Student: The target is a DUF2141 domain-containing protein from Phyllobacteriaceae, and the binder is a nanobody, both numbered sequentially rather than by an antibody scheme.

Target: MKRTALGLALLLPVTTAHAGDLVVEVSGLRNNQGSLALCVTADPAGFPGCNKAATQRVIPAAQARRPITFPNLPAGTYAVAVIHDENNNGKLDTNFVGIPKEGIAVSNNAVPKFSAPKFRDAGFVLGKQRVTQRVRVVYW

Starting nanobody: DVQLQESGGGLVQAGGSLRLSCAASGSLSSGQAVGWWRQAPGKEREFVARILHGGDTNLADSVKGRFTISIDSAENTLALQMNRLKPEDTAVYYCFAGFFTEYWGQGTQVTVSS

Predicted complex (target, then binder):
């Protein structure tokens, strides 16, 4: 009869931010040439640009049939922008009036016909559950 | 966010070499393409070369085999080695970072005399 062993559970403060995985599935490429550039942002002021993006990725267009996973993103409202850089020059080519010559996609397929995409239309909530964004590339 | 400053331009005889450098202030992300464009008098700006963070490169057909692009991530600098220069390479050369937000340097003059 002496002393119960005290199981002191080590209570580390775990700041488990709500975090989830984003999966992007891209369709509608008119060819497999060049690269896809992907931007995942939670900053409305940076969309469809990519200033202060949560994460970015560049992959060969030939690999675009595979889902693209952005793991462990903090909870929040995000938008995704995709550029198909067909000629591999590292920029989105446009005509004189600013209309893209190359393909683009955004989350929720919210590509307007006559204006830049808007964060409020492309935005989606990411919490703990995985979100899949199925985006279709649009060309002009 | 990112400022690009070119150096290394100048006058060189045809057949000569030059090395351009571009210093970046600020962080270049792994999702950006960095590279070089050039503009000859009276012409549109044209693509020269770009490199992705993973080392994948692409060069314009007119410079393949003569120009080499490289990046030093530790120094946050981009370089263009230009060999066997021709008079038609005469242009202002711009350092560039894309895709989504574009950053351009001020340009550096390269003049190739015949």

How do they sit together?

Tutor: All structures and binding outcomes here are computed, not measured. In CDR3, F100 lies against target A37, L38, C39, G49, C50, A81 and I83, while F99 bridges target strand residues A37, V58 and D85 and loop residues G90 and K91. Binder W37, F47, R50, N58 and F96 line the target's N88 to K91 loop, and E102 forms a salt bridge with target K91.

Student: What does S29H+R50L+L52E do?

Tutor: This mutant is predicted to bind more weakly. In the parent sequence, S29 in CDR1 hydrogen-bonds to target Q56; in CDR2, R50 bonds to the target's N88 backbone and L52 touches target V58. Leucine's side chain cannot hydrogen-bond, and glutamate puts charge beside a valine, but the mutant has no reliable placement to confirm either cost.

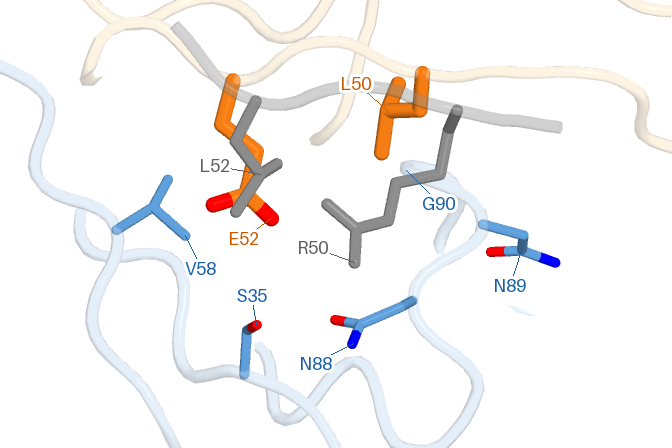
R50L and L52E near target V58, N88 and N89, with old side chains gray, new ones orange and target residues blue. Here and below, any dashes link polar atoms that lie close in one sampled model; the discussion ignores those that don't recur across predictions.

Student: And G31F+F96Y+F99W?

Tutor: Predicted affinity is lower. G31 only grazes the target around Q56, whereas F96 and F99 both rest against target G90 and K91. Every swap adds bulk, so crowding is plausible, though the complex is too uncertain to locate it.

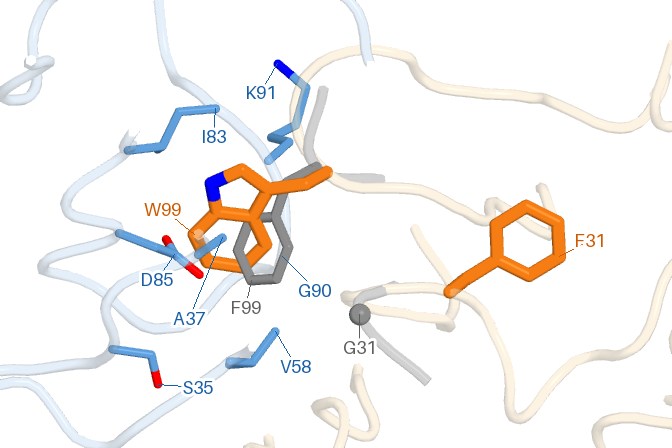
F99W and G31F, laid onto the parent's pose, with target A37, V58, D85 and K91.

Student: How about L52V+G98S+F100L?

Tutor: The calculation disfavors it and finds no dependable pose. Valine shortens the residue touching target V58, serine adds a side chain near target G90, and leucine replaces F100's broadly contacting ring. Lost nonpolar contact may matter, but the swaps cannot be separated.

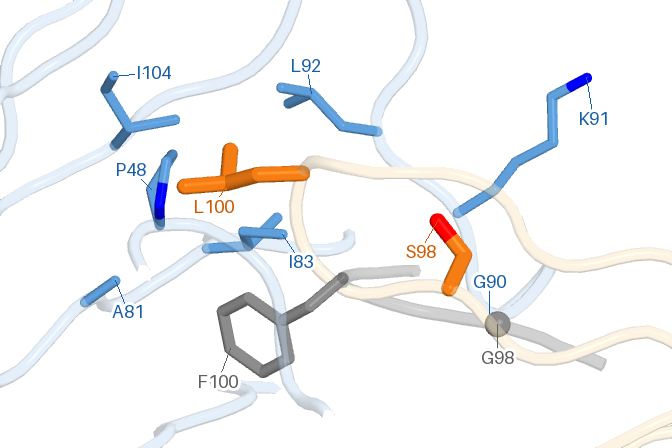
F100L and G98S with target P48, A81, I83 and G90.

Student: What about L52M+T101N?

Tutor: These swaps are expected to reduce affinity. Methionine is more flexible than the leucine against target V58, and asparagine could in principle keep T101's hydrogen bond to target N51. With the pose unresolved, the contacts offer no explanation.

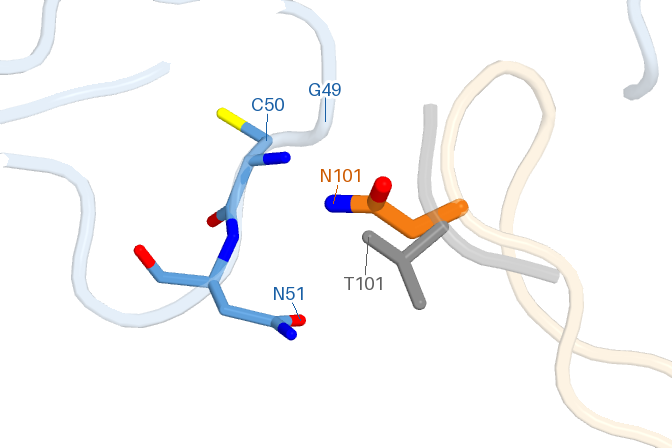
T101N, laid onto the parent's pose, with target G49, C50 and N51.

Student: What happens with G98T+T101V+Y103R in CDR3?

Tutor: Weaker binding is predicted, so the starting design remains the parent sequence. T101 and Y103 both hydrogen-bond to target N51, and valine lacks threonine's hydroxyl. G98T also puts a branched side chain near target G90. Any of these could contribute, as the new geometry is uncertain.

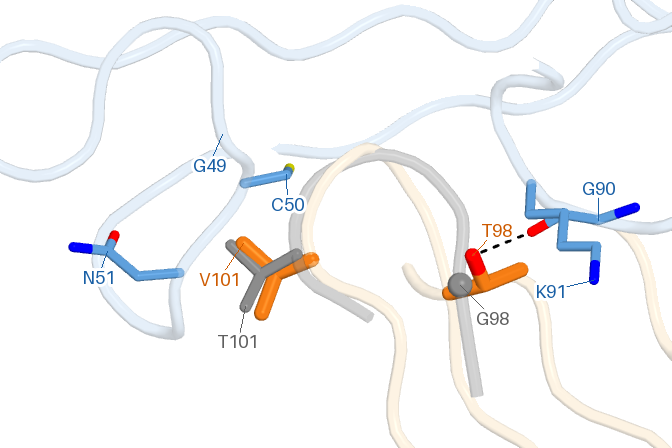
T101V and G98T with target G49, N51, G90 and K91.

Student: And F99Y alone?

Tutor: It is predicted to bind far more tightly and becomes the parent sequence. The ring keeps its contacts with target A37, V58, G90 and K91, adds I83, and now hydrogen-bonds to D85. Binder R50 also reaches target G90. Tyrosine seems to suit a partly nonpolar site with a carboxylate for its hydroxyl.

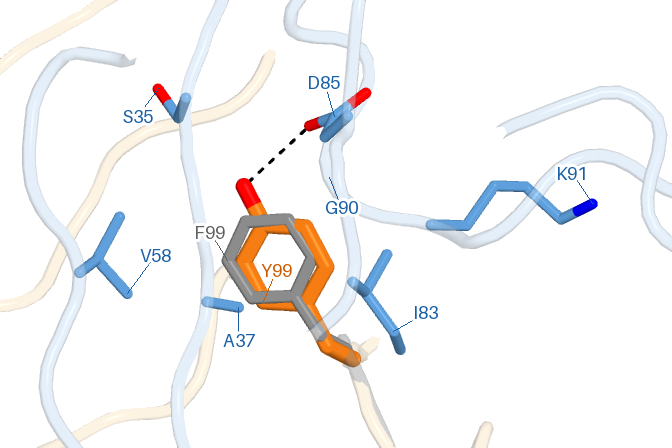
F99Y with target A37, V58, I83, D85 and K91.

Student: What does Y99L do there?

Tutor: Predicted affinity is much lower, and the nanobody has no trustworthy placement. Leucine is nonpolar but shorter, with neither a flat ring nor a hydroxyl for target D85. Hydrophobicity alone appears insufficient.

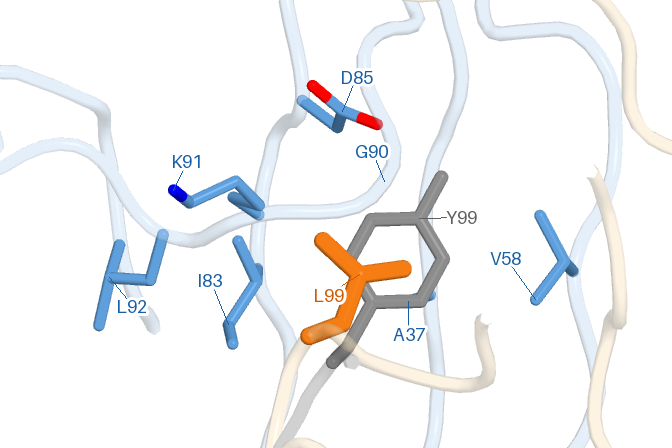
Y99L with target A37, V58, I83 and D85.

Student: How does G31N+V34L+N58Y fare?

Tutor: The calculation favors it, and all three swaps carry forward. In CDR2, Y58 still touches target N88 but gives up asparagine's bond to that backbone. In CDR1, N31 only brushes target Q56, and L34, like the valine, makes no lasting contact. Nearby, S30's backbone gains a hydrogen bond to target Q56, and Q32 meets target Q56 and V58. CDR1 may be better seated, though no single swap earns the credit.

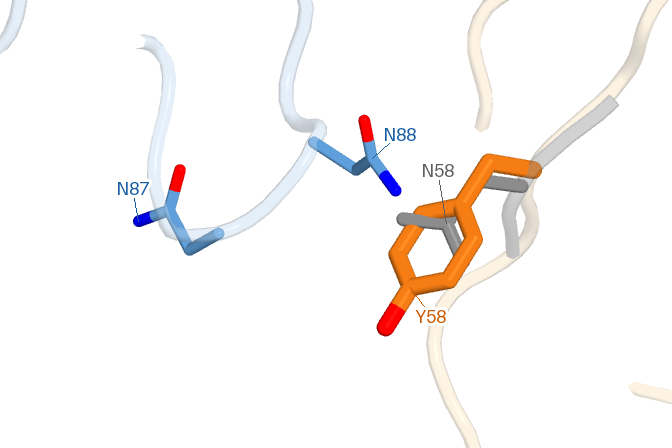
N58Y with target N87 and N88.

Student: What about S30F+L52I+G98K?

Tutor: A large drop in affinity is predicted. S30 bonds to target Q56 through its backbone, which phenylalanine could still offer. Isoleucine changes the branching beside target V58, and lysine brings bulk and positive charge near target G90 and K91. Without a credible pose, the cause stays open.

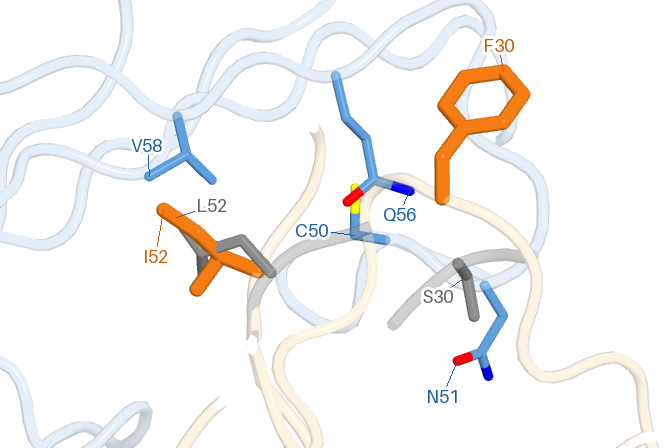
S30F and L52I, laid onto the parent's pose, with target C50, N51, Q56 and V58.

Student: And T101Y?

Tutor: This mutant is expected to bind more weakly. In the parent sequence, T101 hydrogen-bonds to target N51 and the G49 backbone. Tyrosine makes no persistent target contact, so its large ring may fit this edge poorly.

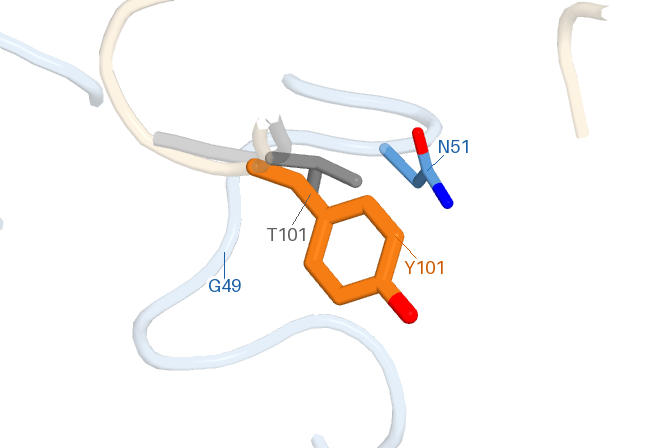
T101Y with target G49 and N51.

Student: How about S30L+Y58L+Y99T?

Tutor: It is strongly disfavored by the calculation, with no settled pose. Leucines replace the serine near target Q56 and the ring against target N88. Threonine has a hydroxyl but is probably too short to reach target D85 as Y99 does, although its share of the loss is unknown.

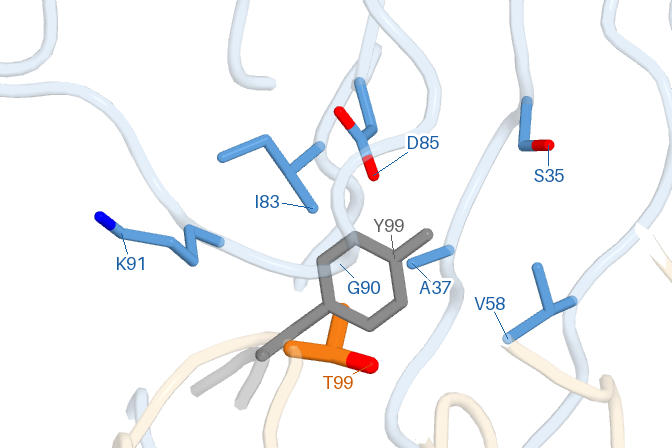
Y99T with target A37, V58, I83 and D85.

Student: What does Y99D do?

Tutor: The swap is expected to reduce affinity. Aspartate keeps contact with target A37 and makes a backbone hydrogen bond with target G90, but loses the ring's other contacts and sits close to the like-charged target D85. Binder R50 forms a salt bridge with D85, perhaps softening the cost. CDR1 also changes its contacts, with N31 rather than S30 bonding to target Q56.

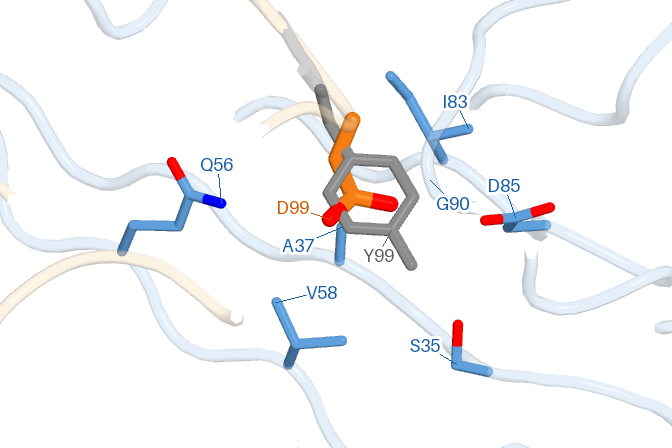
Y99D with target A37, Q56, D85 and G90.

Student: And F100K?

Tutor: Much weaker binding is predicted, and the pose becomes unreliable. F100 covers a largely nonpolar patch that includes target A37, C39, A81 and I83. Lysine probably cannot fill it like a ring, and burying its charge would be costly.

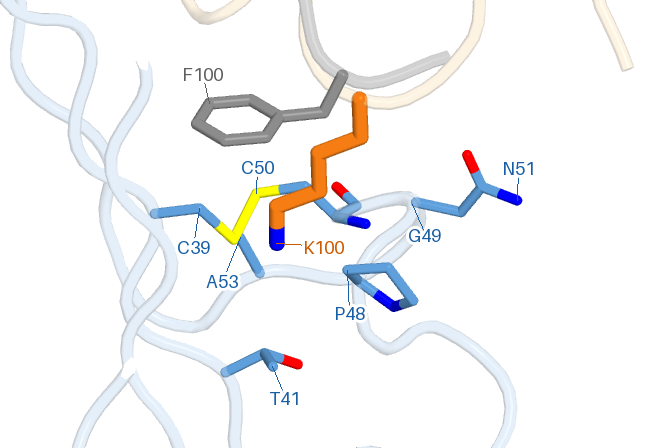
F100K, laid onto the parent's pose, with target C39, P48, G49 and C50.

Student: What happens with S29T+Y58L+G98Q?

Tutor: Predicted affinity falls sharply, with no clear placement. S29 and G98 make only glancing contact with target Q56 and G90, respectively, and Y58 leans on target N88. Every mutant replacing G98 so far is disfavored, suggesting that CDR3 needs glycine's small size or flexibility, but each also carries other swaps.

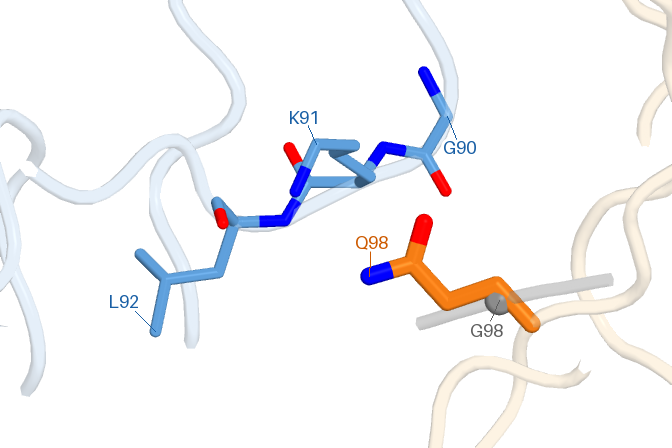
G98Q, laid onto the parent's pose, with target G90, K91 and L92.

Student: How about T101K?

Tutor: Predicted affinity is about the same, and the parent sequence keeps threonine. Lysine loses the bonds to target G49 and N51 and makes no regular contact, just like tyrosine. Those bonds therefore seem dispensable, and the contacts do not explain why the two swaps differ.

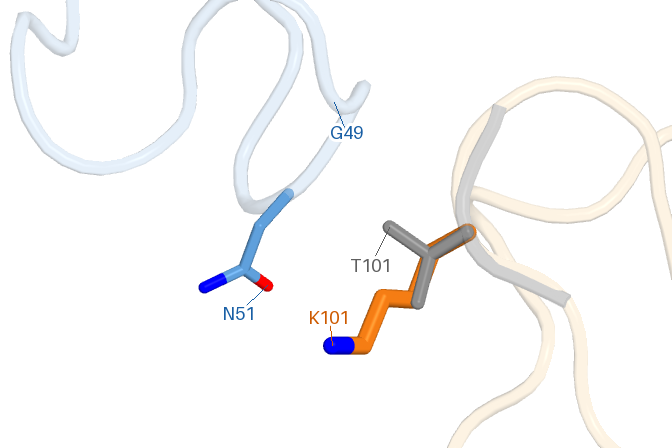
T101K with target G49 and N51.

Student: And S30Y+T101Q?

Tutor: This pair is expected to enhance affinity and is kept. Y30 lies against target C50, N51, K52 and A53, and the backbone bond to target Q56 passes from binder position 30 to S29. Q101 gives up threonine's hydrogen bonds and only skims target G49, C50 and N51. The ring's added surface is a plausible source of the gain, but neither swap is assessed alone.

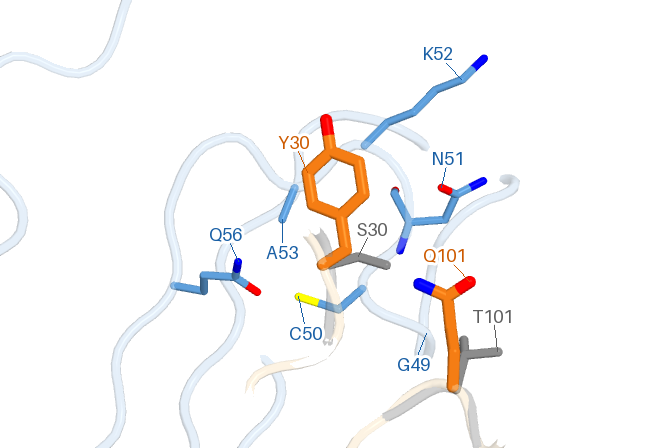
S30Y and T101Q with target G49, C50, N51, K52, A53 and Q56.

Student: Which design is best overall?

Tutor: That last one, carrying S30Y+G31N+V34L+N58Y+F99Y+T101Q. It is predicted to bind far more tightly than the start, with a confidently modelled interface.

Final nanobody: DVQLQESGGGLVQAGGSLRLSCAASGSLSYNQALGWWRQAPGKEREFVARILHGGDTYLADSVKGRFTISIDSAENTLALQMNRLKPEDTAVYYCFAGYFQEYWGQGTQVTVSS

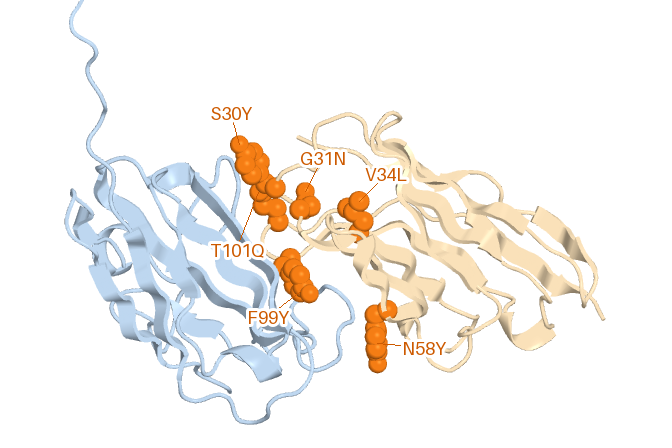
The final complex, with the target pale blue, the binder pale orange and side chains that differ from the start as orange spheres.

Student: So what does this target want from a binder?

Tutor: The predictions favor adjacent aromatic residues in CDR3: tyrosine at 99, covering target A37 and I83 while hydrogen-bonding to D85, and phenylalanine at 100 on the nonpolar patch. Leucine or aspartate at 99 and lysine at 100 are each disfavored.

Around that core, the favored design holds the target's N88 to K91 loop with W37, F47, R50, Y58, F96 and W104, plus acidic E102 opposite target K91. CDR1 offers hydrogen bonds to target Q56 and a tyrosine at 30 against target C50 to A53, though support for Y30 and Y58 comes from combined swaps. Position 101 accepts flexible lysine or glutamine, while tyrosine is disfavored there. The predictions also lean toward leaving L52 and G98 alone, with the caution that neither changes in isolation.